# Fitting a nanobody to a bacterial STAS domain

A phenylalanine sits in a loop of this bacterial STAS domain-containing protein, just before a helix that opens with another phenylalanine and an aspartate. Here we follow a nanobody (VHH) through a series of mutations facing that site. All structures and binding effects are predicted by computer, not measured in a lab.

Target: MSFKLENHENAKVVTVTESIFFDAVQDFDSAVQQAEEAGAKTVIIDLAGVEMICSSAITTIVKHHMSLQKSGNKLVIAGCNESVMKIMQLLGLNKLMTFADDLPAALKL

Starting nanobody: QVQLQESGGGLVQAGGSLRLSCAASGNISRLDMMGWYRQAPGKEREFVAAIGAFDKTQYADSVKGRFTISRDNAKNTVYLQMNSLKPEDTAVYYCASDSNGYWGQGTQVTVSS

Folding the sequences together gives this model.
Amino acid sequence: MSFKLENHENAKVVTVTESIFFDAVQDFDSAVQQAEEAGAKTVIIDLAGVEMICSSAITTIVKHHMSLQKSGNKLVIAGCNESVMKIMQLLGLNKLMTFADDLPAALKL
Amino acid sequence: QVQLQESGGGLVQAGGSLRLSCAASGNISRLDMMGWYRQAPGKEREFVAAIGAFDKTQYADSVKGRFTISRDNAKNTVYLQMNSLKPEDTAVYYCASDSNGYWGQGTQVTVSS
Repeated sequence: MSFKLENHENAKVVTVTESIFFDAVQDFDSAVQQAEEAGAKTVIIDLAGVEMICSSAITTIVKHHMSLQKSGNKLVIAGCNESVMKIMQLLGLNKLMTFADDLPAALKL
Repeated sequence: QVQLQESGGGLVQAGGSLRLSCAASGNISRLDMMGWYRQAPGKEREFVAAIGAFDKTQYADSVKGRFTISRDNAKNTVYLQMNSLKPEDTAVYYCASDSNGYWGQGTQVTVSS
């Protein structure tokens, strides 16, 4: 399974276990949607296992960020490696969304 | 609007080599992921190789060490160098691009034993 949903005390965590290629983006979108619909105040996407991310997956992340923000809820992105974070920075997303170094750090937010 | 055109497929004996090309017409961001998938008769399409931002690459385990993905950003072209080909590499190879959401038409690779 490429996507894993877990409940933590105040958050729903979507763990991504391998790189997200564009053929997996629909399944990724569904996993995040499921976490969002569970009603958690914080949804965390844990990218620690992700070497590469396609732009369609980034678009999906932004879509869910906007949806969660509209509902008064929060999205946190955890565990981006250097190359993934560079992409986020080039797109200005480090100013738009909340990033944490790893899952433990994201859970304290 | 962006079209993908694969070429370079063919018939080759086991142990041989082929180089596939995929030319994109239109605007492809240097941040976009491009890649190769393949589909053998009666099987699901499977991932082969991808190249993304900063020329970072990833390969399926079945092709690591034998296949190399690369690209020429000036030509909007991605390549797949396939060495040490095996009969199980026989498939239609499809180029894919993140930015256009389309697959190419495919190019047949047939590896005879």

That loop phenylalanine is target F21, followed by F22 and D23. Numbering runs sequentially along each chain, not by an antibody scheme. Every mutation is in the nanobody, and each step is compared with the working design, the best so far.

## The binding loops and the target's helices

Q: Step 1 makes A53G/F54A/T57D in CDR2 and A96S in CDR3. What happens?

A: The set is predicted to impair binding severely. Nanobody A53 and F54 originally cover target I87, with F54 also reaching K86 and L90, while T57 grazes target M52 and A96 meets target F22. The mutant has no reliable docked position. Lost hydrophobic surface may contribute, but no single mutation can be blamed.

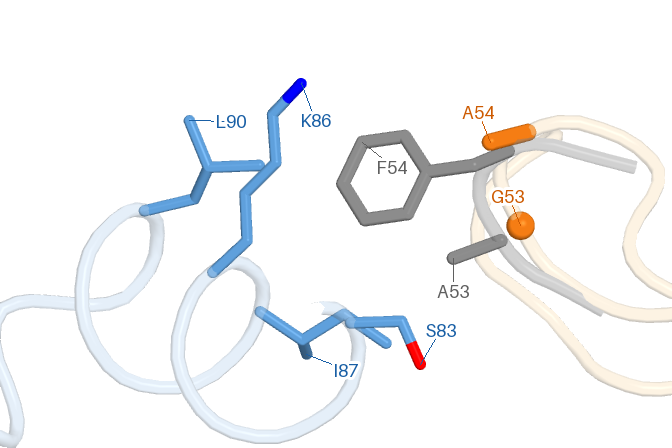
F54A and A53G beside target S83, K86, I87 and L90, with old side chains gray, new ones orange and target residues blue. The close-ups each come from a single predicted structure, whose polar contacts are dashed; the discussion ignores those that don't recur across predictions.

Q: Step 2 spans all three CDRs with D32I/I51M/S97V/D98G. How does it fare?

A: This is predicted to impair binding greatly, and the complex becomes uncertain. Nanobody D32, I51 and S97 have only marginal contacts to lose, whereas D98 hydrogen-bonds to target S55 and S56. Glycine lacks that carboxylate, making D98G a suspect, though it is not isolated here.

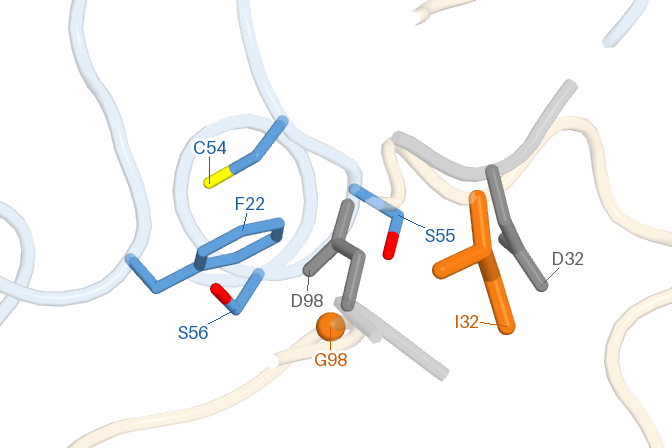
D98G and D32I near target F22, C54, S55 and S56.

Q: What about F54H alone, in CDR2, for step 3?

A: It is predicted to impair binding. Phenylalanine lies against target K86, I87 and L90, but histidine only brushes K86. Nanobody Y37 also loses target F22. The smaller, more polar ring seems a poorer match for this greasy helix face.

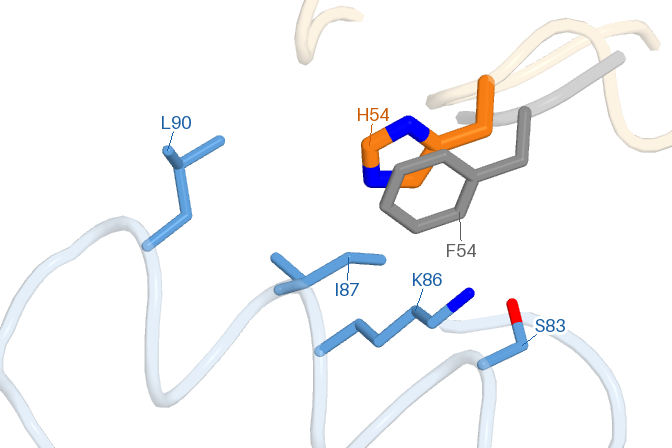
F54H beside target S83, K86, I87 and L90.

## Around target F22, D23 and M52

Q: Step 4 combines I51Q in CDR2 with A96K/S97Y/N100Y in CDR3. What is the result?

A: Together they are predicted to improve binding, and all four enter the working design. K96 keeps alanine's contact with target F22 and extends to D23, bringing a positive charge toward an acid. Y100 meets target V25 and Q26 and hydrogen-bonds to T60, where asparagine had no lasting partner. Q51 and Y97 remain peripheral.

Elsewhere, nanobody M33 and F47 lose target F21, Y37 loses its hydrogen bond to D23, and M33 and Q58 gain target I20. This step alone cannot apportion the credit.

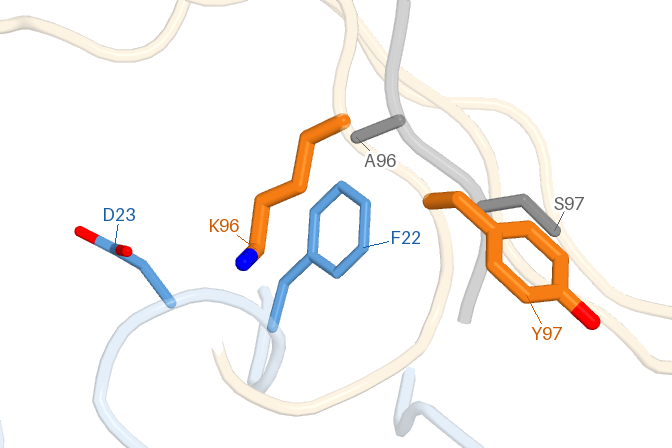
A96K and S97Y near target F22 and D23.

Q: Step 5 puts tryptophan into CDR2 with T57W. What follows?

A: The mutation is predicted to impair binding. Both side chains merely skim target M52, so the large ring gains no contact, and the contacts do not explain the decline.

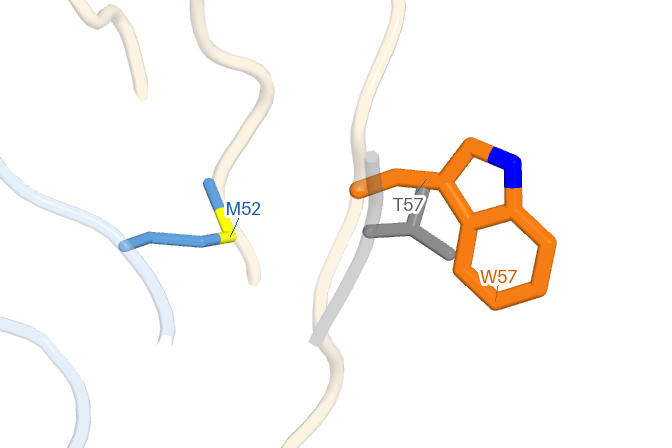
T57W near target M52.

Q: And G52L, also in CDR2, in step 6?

A: It is predicted to impair binding sharply. Nanobody G52 only just reaches target M52, yet with leucine there is no dependable complex. The loop may need glycine's small size or backbone freedom.

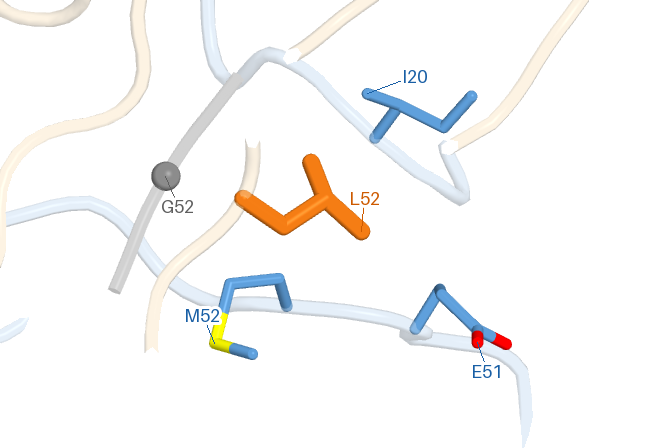
G52L near target I20, E51 and M52.

Q: Step 7 tries G35S at the end of CDR1. How does that go?

A: It is predicted to improve binding and joins the working design. Glycine grazes target F22, while serine has no consistent target contact. However, nanobody M33, F47 and A50 all regain target F21, as M33 leaves I20 and F22 and Y37 leaves F22. The benefit looks indirect, perhaps a reseating around F21.

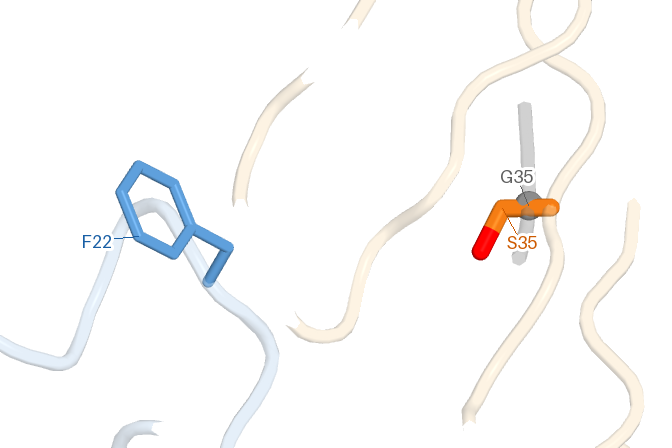
G35S near target F22.

Q: Step 8 repeats G52L, now with S35 present. What happens this time?

A: Again it is predicted to impair binding severely. Glycine's light touch on target M52 gives way to an unresolved complex, so the apparent intolerance of leucine holds in both backgrounds.

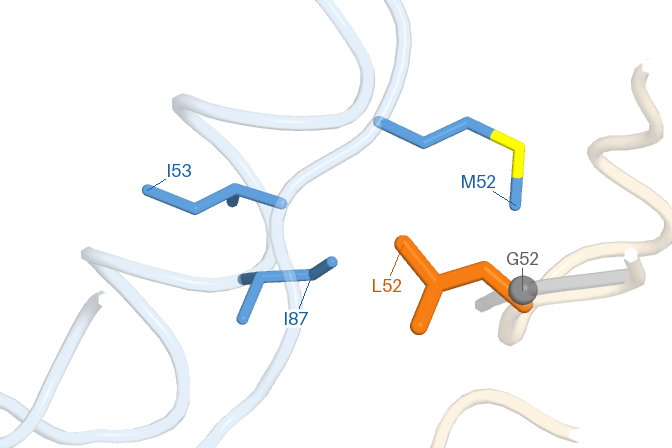
G52L near target M52, I53 and I87.

## CDR3 between target F21 and S56

Q: Step 9 restores the original alanine with K96A. What does that do?

A: The reversal is predicted to impair binding greatly. In the current working design, K96 forms a salt bridge with target D23, while alanine has no stable partner. Nanobody D98 also loses target F21 and its hydrogen bonds to the F22 backbone, bonding to S55 instead. This single mutation supports a role for lysine, probably both pairing charges and positioning CDR3.

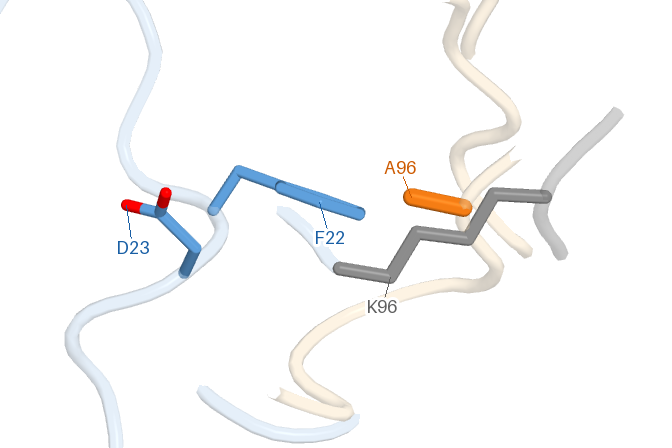
K96A beside target F22 and D23.

Q: How does S99L, further along CDR3, fare in step 10?

A: It is predicted to impair binding heavily. Nanobody S99 nestles against target S55 and hydrogen-bonds to S55 and S56, partly through its backbone. The leucine variant cannot be placed with confidence. A bulky side chain without a hydroxyl probably fits badly at this polar start of a helix.

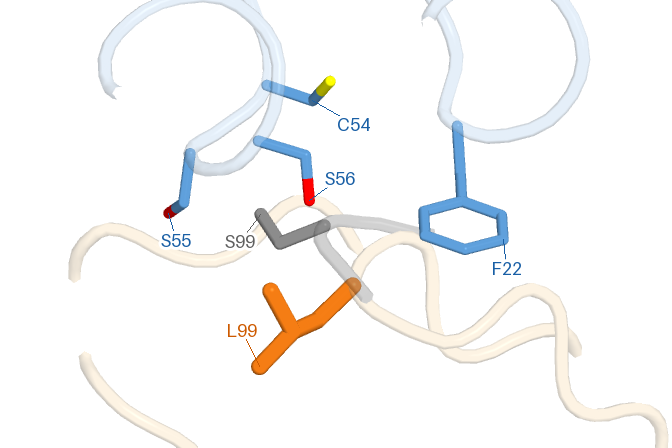
S99L near target F22, C54, S55 and S56.

Q: Step 11 pairs L31I in CDR1 with three reversals, giving L31I/Q51I/K96A/Y100N. What comes of it?

A: The combination is predicted to impair binding greatly. Nanobody position 31 still meets target L91, and position 51 still skims M52. The salt bridge to target D23 disappears, and N100 only brushes target F22 and S56, whereas Y100 now rests on S55. Nanobody D98 and S99 lose hydrogen bonds too. K96A could suffice, given step 9, so the other mutations remain unjudged.

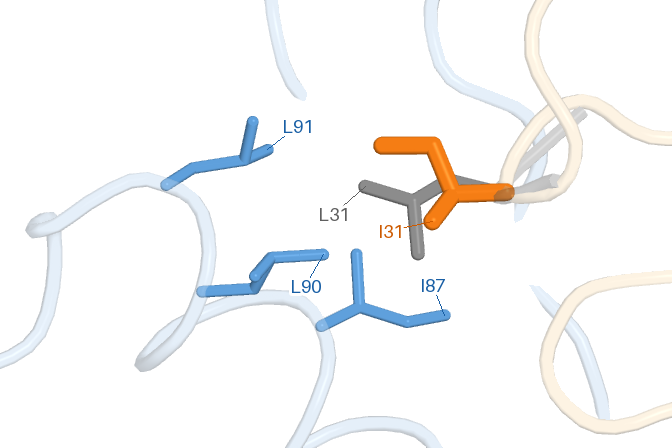
L31I beside target I87, L90 and L91.

Q: Step 12 changes CDR3 with D98M. What is the effect?

A: This is predicted to impair binding drastically. Nanobody D98 lies against target F21 and hydrogen-bonds to the F22 backbone, while methionine leaves the docking uncertain. A short polar side chain seems better suited to exposed backbone, which also fits step 2.

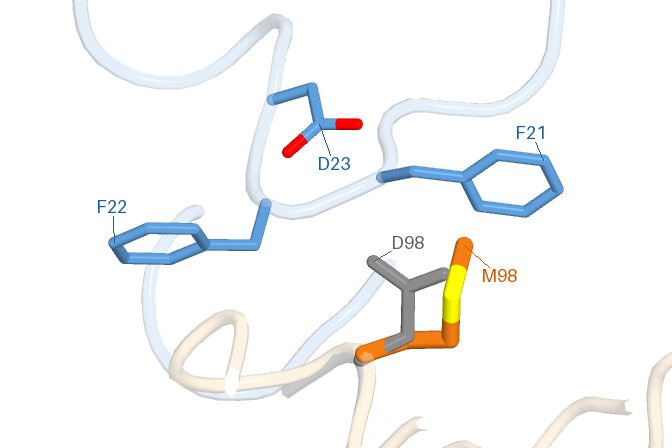
D98M near target F21, F22 and D23.

## Target F21 and its neighbours

Q: What does M33I in CDR1 do in step 13?

A: It is predicted to improve binding and is carried forward. Isoleucine meets the same target residues as methionine, F21, M52, I53 and C54, while nanobody S99 loses a hydrogen bond to target S55. The contacts show no obvious gain, but a stiffer, branched side chain may fit this hydrophobic patch more snugly.

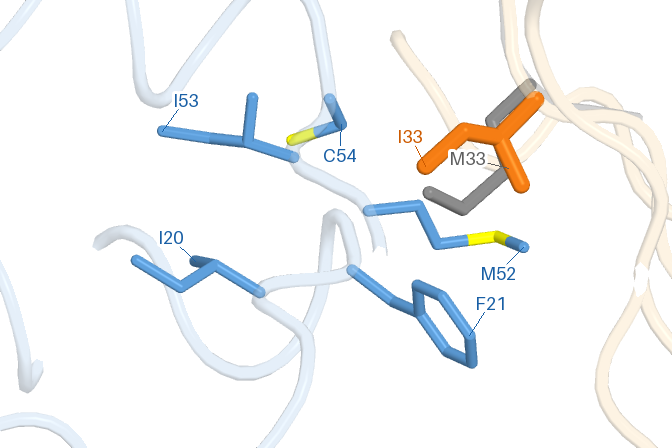
M33I among target I20, F21, M52, I53 and C54.

Q: Step 14 revisits K96A with I33 in place. How does it turn out?

A: Once more it is predicted to impair binding severely. The salt bridge to target D23 goes, and nanobody Y100 leaves target S55, again suggesting that lysine helps hold CDR3 in position.

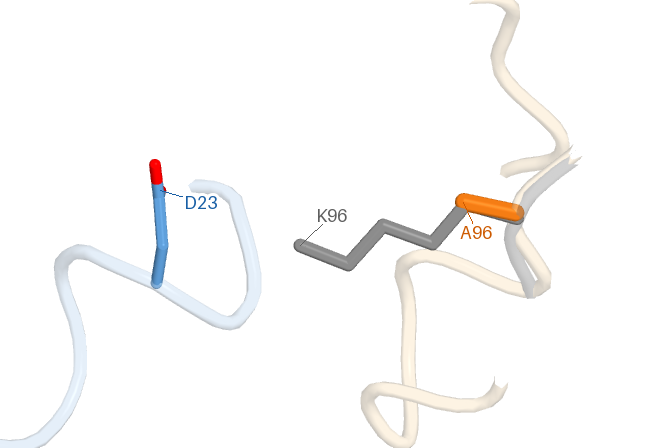
K96A beside target D23.

Q: Step 15 makes A50I at the start of CDR2. What happens?

A: The mutation is predicted to impair binding greatly. Nanobody A50 sits against target F21, and isoleucine yields no trustworthy complex. Both are hydrophobic, so crowding is the likelier cause.

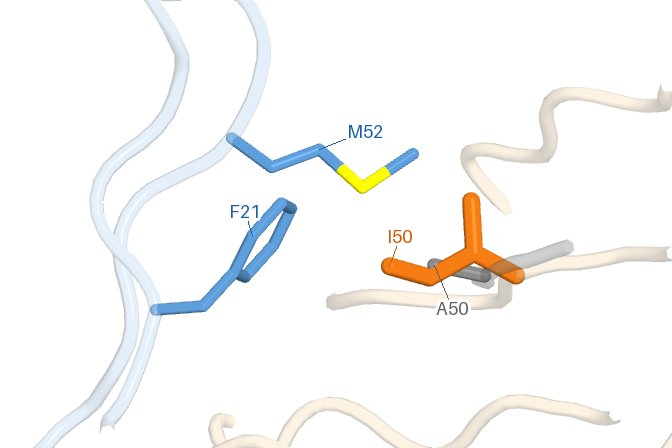
A50I beside target F21 and M52.

Q: What about K56I, in CDR2, for step 16?

A: It is predicted to impair binding sharply. Nanobody K56 lies along target E51 and M52, forming a salt bridge with E51. Isoleucine keeps M52 and picks up target S83, which apparently cannot repay the lost charge pair.

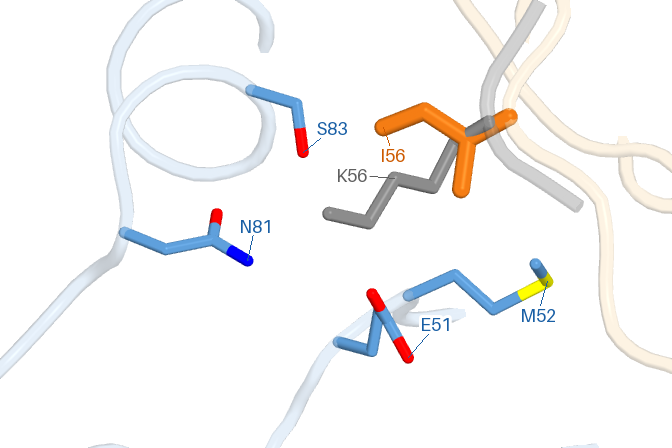
K56I near target E51, M52, N81 and S83.

Q: Step 17 returns to CDR1 with I33H. How does it compare?

A: Histidine is predicted to impair binding heavily. It still meets target F21, M52, I53 and C54, though nanobody D98 loses a hydrogen bond to the F22 backbone. Methionine, isoleucine and histidine share these neighbours, so shape and polarity probably separate them, with the polar ring least suited.

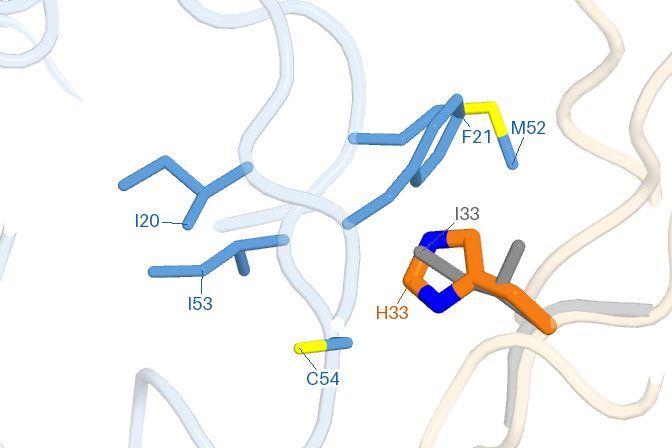
I33H among target I20, F21, M52, I53 and C54.

## What this target wants

The best design comes from step 13 and carries M33I/G35S/I51Q/A96K/S97Y/N100Y. Its complex is confidently modelled, and it is predicted to bind much better than the starting nanobody.

Final nanobody: QVQLQESGGGLVQAGGSLRLSCAASGNISRLDIMSWYRQAPGKEREFVAAQGAFDKTQYADSVKGRFTISRDNAKNTVYLQMNSLKPEDTAVYYCKYDSYGYWGQGTQVTVSS

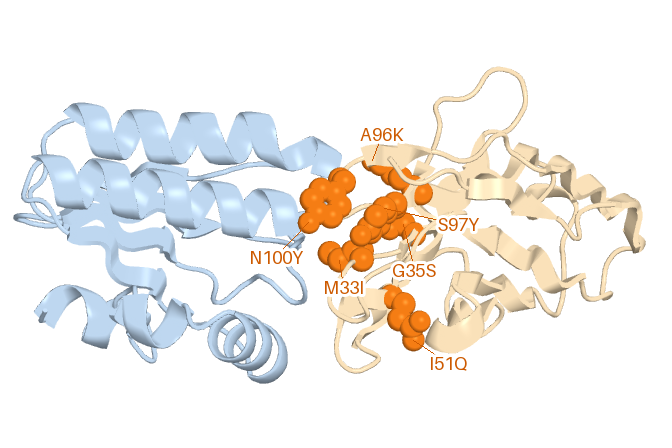
The final complex, with the target pale blue, the nanobody pale orange and side chains that differ from the start as orange spheres.

The predictions favor a closely fitted hydrophobic centre. Target F21 is met by nanobody I33, F47 and A50, with I33 also covering target M52, I53 and C54. Nanobody F54 supplies a nonpolar ring for the helix bearing target K86 and L90. Around this centre, they favor lysines at nanobody positions 56 and 96, paired with target E51 and D23, and short polar residues at 98 and 99, bonding to target F22 and S56. Serine at 35 appears to help indirectly, while the individual contributions of Q51, Y97 and Y100 remain unresolved.

The same predictions argue against extra bulk at nanobody positions 50, 52 and 57, histidine at 33 or 54, large hydrophobic residues at 98 or 99, and giving up either salt bridge.